Client: The target is the RNA polymerase sigma factor YlaC from Halomonas, a member of the protein family that guides RNA polymerase to promoters. The sequence I have may be only one domain of it.
Target sequence: MMVAEFSLDSRDDSALLAAMAHRDMTALEHFYRRHQQRVYRFLLSRLNDPFVANDLLNDTMLEVWRAAGGFRGQSRATTWLLGIAHHRVLDYWRQQGRRPFEEIDESLPDETPNADIEAAIEAASDRAKLNDCLSRLTPEHREILHLVFFEELDYRDIGEILDIPEGTVKSRVFHAKKSIKRELTRVGRRTK
The binder is a 64-residue minibinder.
Starting binder: MELFYIIVAAAVIADVLGDQISDEEYEKFKEKSKEEFKELGEEDSEDAKKYFRILEKKYKEAKK

Backbone model:
Amino acid sequence: MMVAEFSLDSRDDSALLAAMAHRDMTALEHFYRRHQQRVYRFLLSRLNDPFVANDLLNDTMLEVWRAAGGFRGQSRATTWLLGIAHHRVLDYWRQQGRRPFEEIDESLPDETPNADIEAAIEAASDRAKLNDCLSRLTPEHREILHLVFFEELDYRDIGEILDIPEGTVKSRVFHAKKSIKRELTRVGRRTK
Amino acid sequence: MELFYIIVAAAVIADVLGDQISDEEYEKFKEKSKEEFKELGEEDSEDAKKYFRILEKKYKEAKK
Repeated sequence: MMVAEFSLDSRDDSALLAAMAHRDMTALEHFYRRHQQRVYRFLLSRLNDPFVANDLLNDTMLEVWRAAGGFRGQSRATTWLLGIAHHRVLDYWRQQGRRPFEEIDESLPDETPNADIEAAIEAASDRAKLNDCLSRLTPEHREILHLVFFEELDYRDIGEILDIPEGTVKSRVFHAKKSIKRELTRVGRRTK
Repeated sequence: MELFYIIVAAAVIADVLGDQISDEEYEKFKEKSKEEFKELGEEDSEDAKKYFRILEKKYKEAKK
């Protein structure tokens, strides 16, 4: 009777997906509970809108249910899962008329003196300043920082999730790091 | 509450600037972070544990 809750499903992600392909709704519930925060945080990092992120989380899990039989195990289930979430974001933005992301070349001189480091540290220590800083990044830069630093994924896995070449991942990481450093320095210099 | 953004920022600070900050500055930043989690009631949360693990990892990597 209480077996489903007590069992704390010991099946790995591949086994849960295989069970879903055979219409096991308990496997879907366990997969959802295991991964809901991961998917929500990924969506929120890109959308910066909790209401939309929650809607797309639900859409993502519905697609997992529909597509579970197509999981081939050539990637980790979490990589495959976040790839589905990525496509939900792309579909959402297409419906909103959003243009594709283009990396802007900023090969201007870098002026990062030592005083900028102190400002950046100060901003990162202040929760309100930090949130302001992150909100000013492009969605794609917030996303790539989340995948690199929070999910701790290598660039190959990130490229698979985002359906972009690994070289594009490297370039986006480089620009995202530059952007976050610039924003932390700017916000930190406004210390009041 | 956006605690995961704090983790991203800490990792960025340690990764991008870690070779330019002193051990004293790092420890001061780490102590301030502990006070922030304590004020949030998250001192023993899984997010706090992840935060300090990632921060330490990135700082050690930057110092090498």
How does this starting design sit on the target?

Consultant: As a bundle of three helices, with helix 1 doing most of the work. Its greasy face, including F4, I7, V8, V12 and I13, lies against target residues such as L44, F149, F150, A124 and L184. D15 forms a salt bridge with the target's K177. Helix 2 adds F29 near A124 and S125, and E36 paired with R127. Helix 3 brings charge: D47 meets R41, while R53 and K57 meet E152. All of this, structures and outcomes alike, is computed; nothing has been measured in a lab, and whether any of these designs really binds is unknown.

Client: Judge the V16I/K58H design: does predicted binding to the target drop? In the starting design, V16 on helix 1 lies along K177 and K181, and K58 on helix 3 rests on F149.

Consultant: No, it is predicted to climb, so both mutations are carried forward. I16 keeps the same two lysine neighbors and H58 still rests on F149. A likely reason is that isoleucine offers a little more greasy surface to the lysines' carbon chains, and histidine's ring may suit F149's. The two mutations arrive together, so neither can take the credit alone.

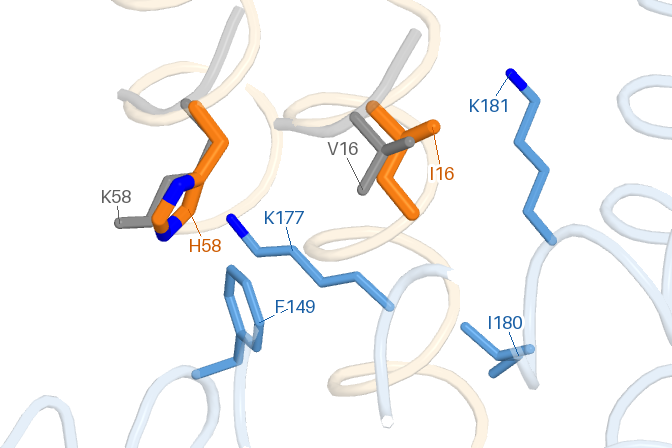
Close-up of V16I and K58H, with the old side chains gray, the new ones orange, and target residues F149, K177, I180 and K181 blue. In every panel, a dashed line is a polar contact in that particular model; the text counts only contacts that most of the models share.

Client: Would the I54L design be preferred over the working design for engaging the target? I54 is on helix 3, against E152.

Consultant: Yes, it is predicted to bind far better, and L54 joins the working design. This mutation stands alone, so the gain belongs to it. L54 still lies against E152, so its own contact hardly explains the size of the effect. Changes appear elsewhere: M1 reaches L130, Y5 gains an H-bond to N48, and V8 meets F150. Leucine and isoleucine are equally greasy but branch differently, so the inference is that shape matters here and helps the whole binder settle.

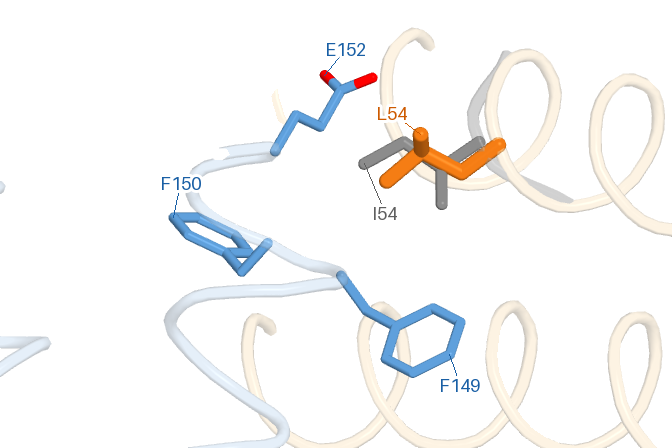
Close-up of I54L beside target residues F149, F150 and E152.

Client: I'm planning to introduce L17F. What happens to predicted binding? L17, near the end of helix 1, touches I117 and K181.

Consultant: Binding is expected to stay put, so the working design keeps L17. F17 spreads further, adding D116 and A120 to the old neighbors, but I21 lets go of I121. Perhaps the larger ring's extra contact is offset by that loss.

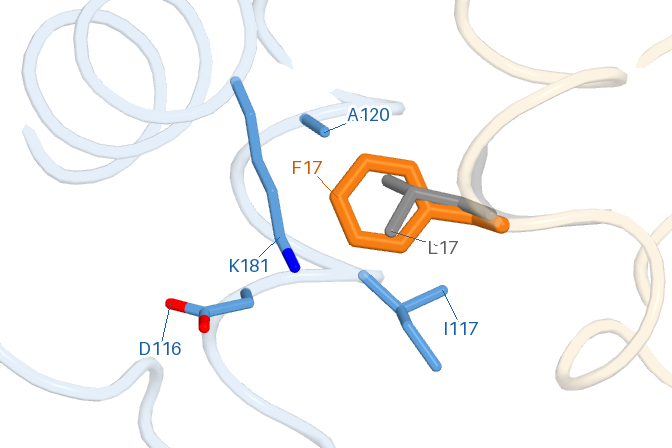
Close-up of L17F with target residues D116, I117, A120 and K181.

Client: Choose one label for V8S/F29V: beneficial, detrimental, or neutral. V8 sits mid-helix 1 against L145 and F150; F29 on helix 2 sits against I121 and A124.

Consultant: Detrimental, and by a large margin in the predictions; the working design is unchanged. S8 makes only glancing contact with H146, F149 and F150, and V29 is similarly loose near I121 and S125. The plausible reason is that a small polar side chain and a trimmed greasy one both give up contact with a greasy surface. Which mutation costs more can't be told from this pair.

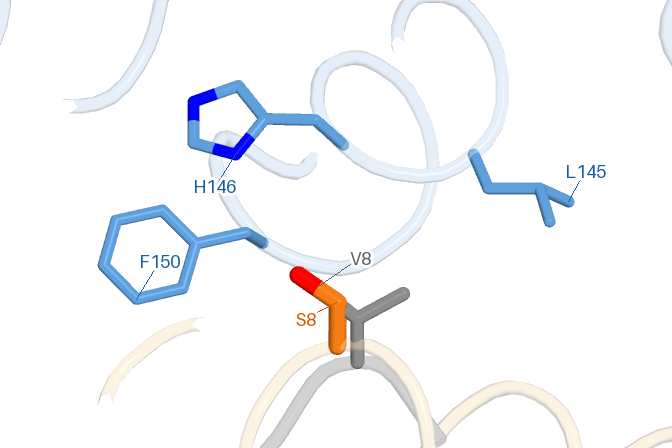
Close-up of V8S with target residues L145, H146 and F150.

Client: Judge the E36W design: does predicted binding drop? E36 on helix 2 pairs its negative charge with R127.

Consultant: No, it is predicted to hold steady, and E36 stays in the working design. W36 gives up the salt bridge but lies across A124, S125, D126 and R127. At the far end, M1 loses its hold on R127 and L130. A fair inference is that the broad aromatic surface roughly pays for the lost charge pair.

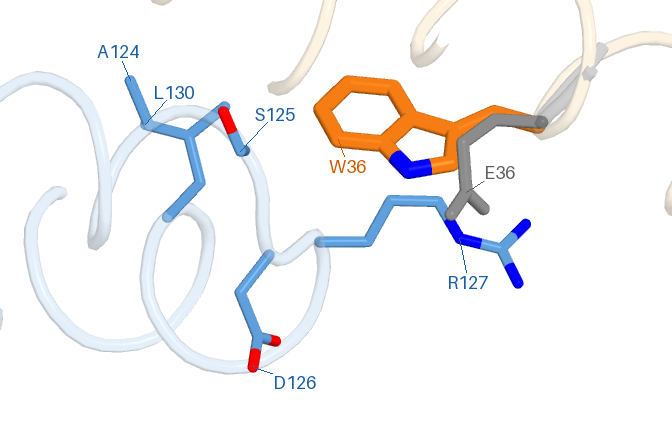
Close-up of E36W with target residues A124, S125, D126, R127 and L130.

Client: Would the D15E/K32H design be preferred over the working design? D15 on helix 1 touches F149 and forms a salt bridge with K177; K32 on helix 2 lies against S125.

Consultant: No, the working design is predicted to bind better. The contacts don't explain why. E15 keeps both F149 and the salt bridge, H32 even gains an H-bond to the backbone of S125, and K50 picks up a salt bridge with E152. The one visible loss is L17's contact with K181. Glutamate is longer than aspartate, so a poorer fit at position 15 is possible, but the pair doesn't separate the two mutations.

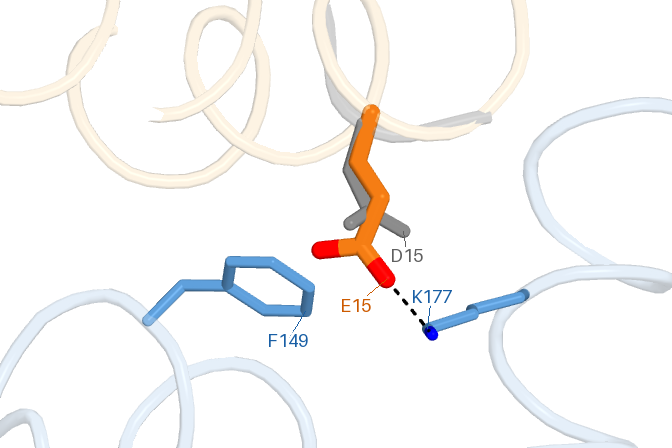
Close-up of D15E with target residues F149 and K177.

Client: I'm planning to introduce F4M/I13V. What happens to predicted binding? F4, near the start of helix 1, touches R41, L44, S45, H146 and F150; I13, further along, touches A124 and L184.

Consultant: Binding is predicted to increase, and both mutations enter the working design. That is despite some lost contact: M4 lets go of H146 but keeps the rest, and V13 keeps A124 but not L184. M1 also leaves L130, while K50 gains a salt bridge with E152. Methionine is greasy and flexible, so it may fit this spot more easily than a rigid ring. The credit is shared, since the two were not tried separately.

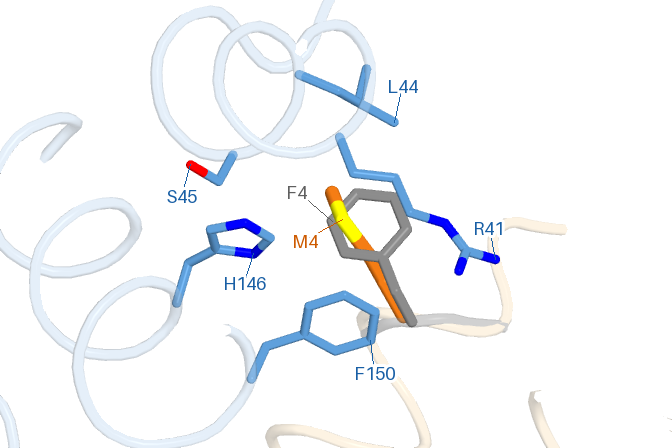
Close-up of F4M with target residues R41, L44, S45, H146 and F150.

Client: Choose one label for V8I/L17F: beneficial, detrimental, or neutral. V8 now touches L145 and F150, and L17 touches I117 and K181.

Consultant: Neutral, according to the predictions, so the working design keeps V8 and L17. I8 trades L145 for H146 while holding F150. F17 adds A120, and E2 reaches R41, but V13 loses A124. The likely reading is that one greasy side chain replaces another at both places, with small gains and losses balancing out.

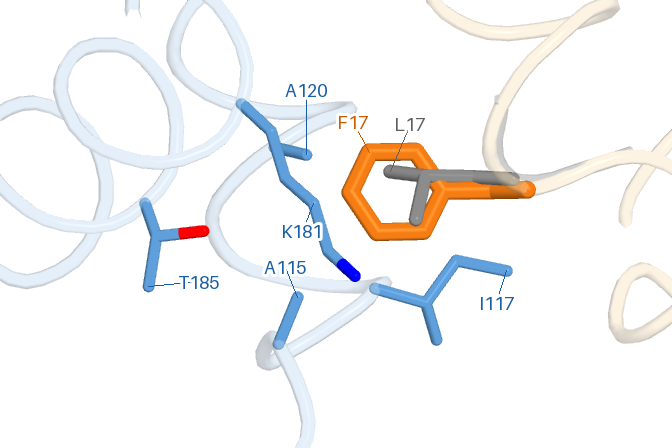
Close-up of L17F, from the V8I/L17F design, with target residues A115, I117, A120, K181 and T185.

Client: Judge the design with L17F alone, now that M4 and V13 are in place: does predicted binding drop? L17 still touches I117 and K181.

Consultant: No, it is expected to hold steady, and L17 remains. F17 again adds A120, and E2 again reaches R41, while V13 loses A124 and F29 loses S125. As before, the extra ring contact may simply be paid for elsewhere.

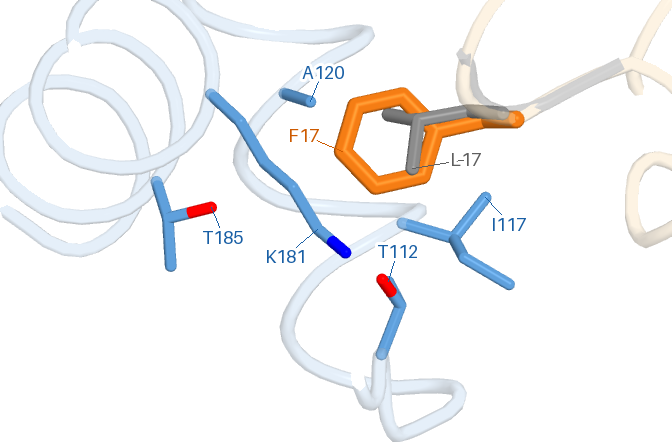
Close-up of L17F in the working design carrying M4 and V13, with target residues T112, I117, A120, K181 and T185.

Client: Would the L40I design be preferred over the working design? L40, towards the end of helix 2, rests on R127.

Consultant: No; neither is predicted to bind better, so L40 stays. I40 only grazes R127, though I6 gains contact with L130. The inference is that this spot contributes little, since loosening it costs nothing noticeable.

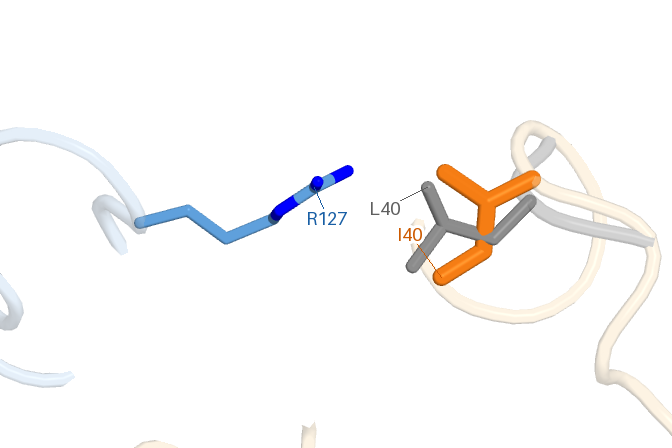
Close-up of L40I with target residue R127.

Client: I'm planning to introduce A11S/D47I. What happens to predicted binding? A11 on helix 1 touches F149, and D47 on helix 3 forms a salt bridge with R41.

Consultant: Binding is predicted to decrease sharply, and the working design stands. S11 still touches F149, but I47 has little more than a brush with R41 and the salt bridge is gone. M1 also loses R127 and N131, and V8 loses F150. Losing a negative charge opposite an arginine is the plainest candidate, though S11 puts a polar group on a greasy surface and may share the blame.

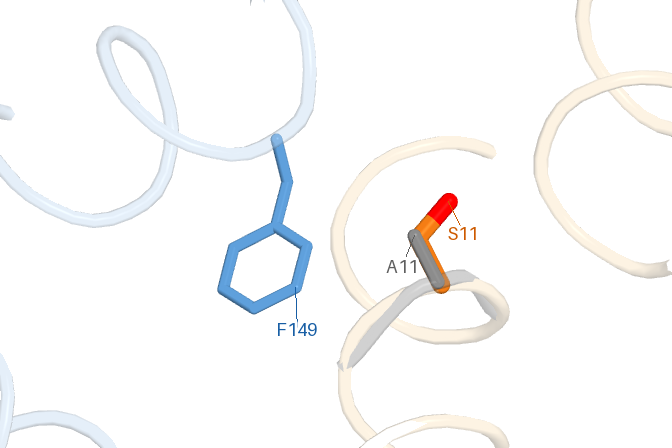
Close-up of A11S with target residue F149.

Client: Choose one label for M1W/R53I: beneficial, detrimental, or neutral. M1, in the leading loop, touches R127 and N131; R53 on helix 3 forms a salt bridge with E152.

Consultant: Detrimental, with a large predicted loss; neither mutation is kept. W1 holds N131 but not R127. I53 has no steady contact with the target, and K50 drops its own salt bridge with E152. The likely reason is the lost positive charge facing E152, but M1W can't be cleared on this evidence.

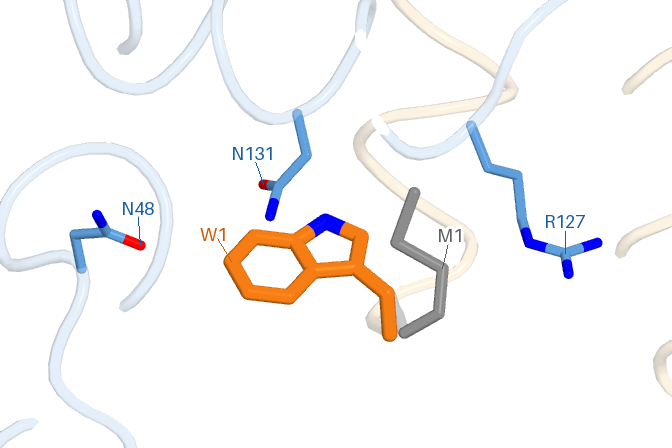
Close-up of M1W with target residues N48, R127 and N131.

Client: Judge the V12I/I16V design: does predicted binding drop? V12 on helix 1 touches F149 and I180, and I16 lies along K177 and K181.

Consultant: Yes, it is predicted to drop, so V12 and I16 stay. I12 adds L145 to its neighbors and V16 keeps both lysines, though V13 loses A124. The contacts give no clear explanation. One possibility is that the smaller valine covers the lysines less well, which would agree with the earlier gain from V16I/K58H, but both designs changed a second residue too.

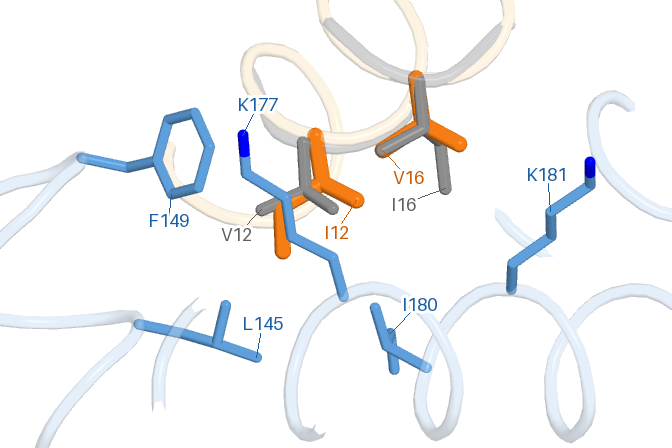
Close-up of V12I and I16V with target residues L145, F149, K177, I180 and K181.

Client: Would the L54K design be preferred over the working design? L54 rests against E152, so a lysine there could meet a negative charge.

Consultant: No, the working design is predicted to bind far better. K54 does form the salt bridge with E152, and also H-bonds to the backbone of F149 and F150. E2 gains a salt bridge with R127 too, while M1 shifts from R127 and N131 to L44. On paper that looks richer, so the contacts don't explain the loss. The inference is that this position needs a greasy side chain more than another charge.

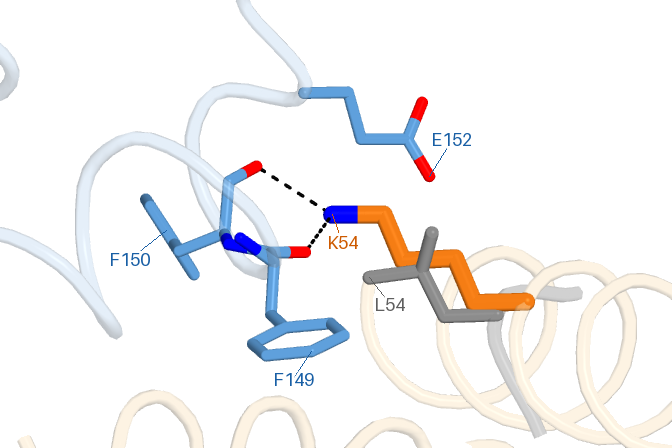
Close-up of L54K with target residues F149, F150 and E152.

Client: I'm planning to introduce E25A. What happens to predicted binding? E25, at the start of helix 2, sits close to the target's E118, like charge facing like.

Consultant: Binding is expected to stay put, and E25 remains. A25 has no steady contact with the target. The repulsion is gone, and K32 gains a salt bridge with E122 and an H-bond to S125, yet the prediction barely moves. Perhaps the clash was weak to begin with.

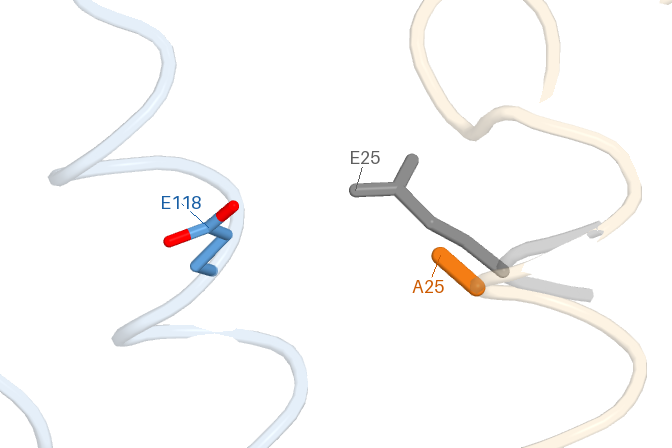
Close-up of E25A with target residue E118.

Client: Choose one label for M4V/D15W: beneficial, detrimental, or neutral. M4 touches R41, L44, S45 and F150; D15 touches F149 and forms a salt bridge with K177.

Consultant: Detrimental, and heavily so in the predictions; M4 and D15 stay. V4 keeps R41 and F150 but loses L44 and S45. W15 lies against F149, V173 and K177 without the salt bridge. A shorter side chain and a lost charge pair are both reasonable causes, and this design can't divide the blame.

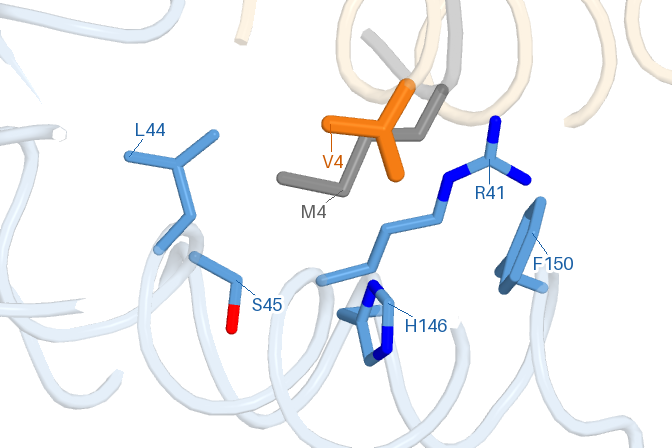
Close-up of M4V with target residues R41, L44, S45, H146 and F150.

Client: Which design is the overall best, then?

Consultant: The one carrying F4M, I13V, V16I, I54L and K58H, which is predicted to bind far better than the starting design.
Best design: MELMYIIVAAAVVADILGDQISDEEYEKFKEKSKEEFKELGEEDSEDAKKYFRLLEKHYKEAKK

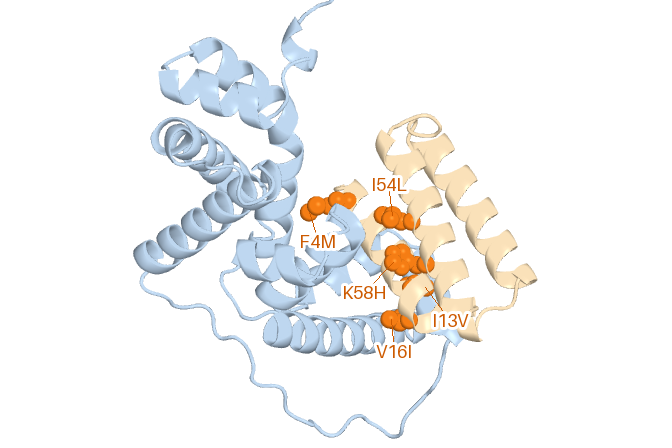
The whole complex of the best design, target pale blue and binder pale orange, with the side chains that differ from the starting design shown as orange spheres.

Client: What does this target want from a binder?

Consultant: The predictions favor a greasy helix 1 framed by well-placed charges. Near its start, position 4 seems to suit a long, flexible methionine, and position 8 a greasy residue: valine or isoleucine, not serine. Position 16 appears to prefer isoleucine to valine beside K177 and K181. Apart from that, each of these readings comes from designs with paired mutations and keeps that doubt; so does position 16, though two designs point the same way.

The clearest single lesson is position 54 on helix 3: leucine is favored strongly over both isoleucine and lysine, even though lysine can pair with E152. An added salt bridge is no guarantee of a better design.

For charge, keep a negative residue at 47 facing R41, a positive one at 53 facing E152, and aspartate at 15 facing K177. Designs that changed these all fared worse, though always with a partner mutation.

Some positions look forgiving. Position 17 accepts leucine or phenylalanine, 36 accepts glutamate or tryptophan, 40 accepts leucine or isoleucine, and 25 accepts glutamate or alanine. What to avoid is putting polar groups into the greasy face, trimming its side chains without testing each change alone, or giving up the charges that face R41, K177 and E152.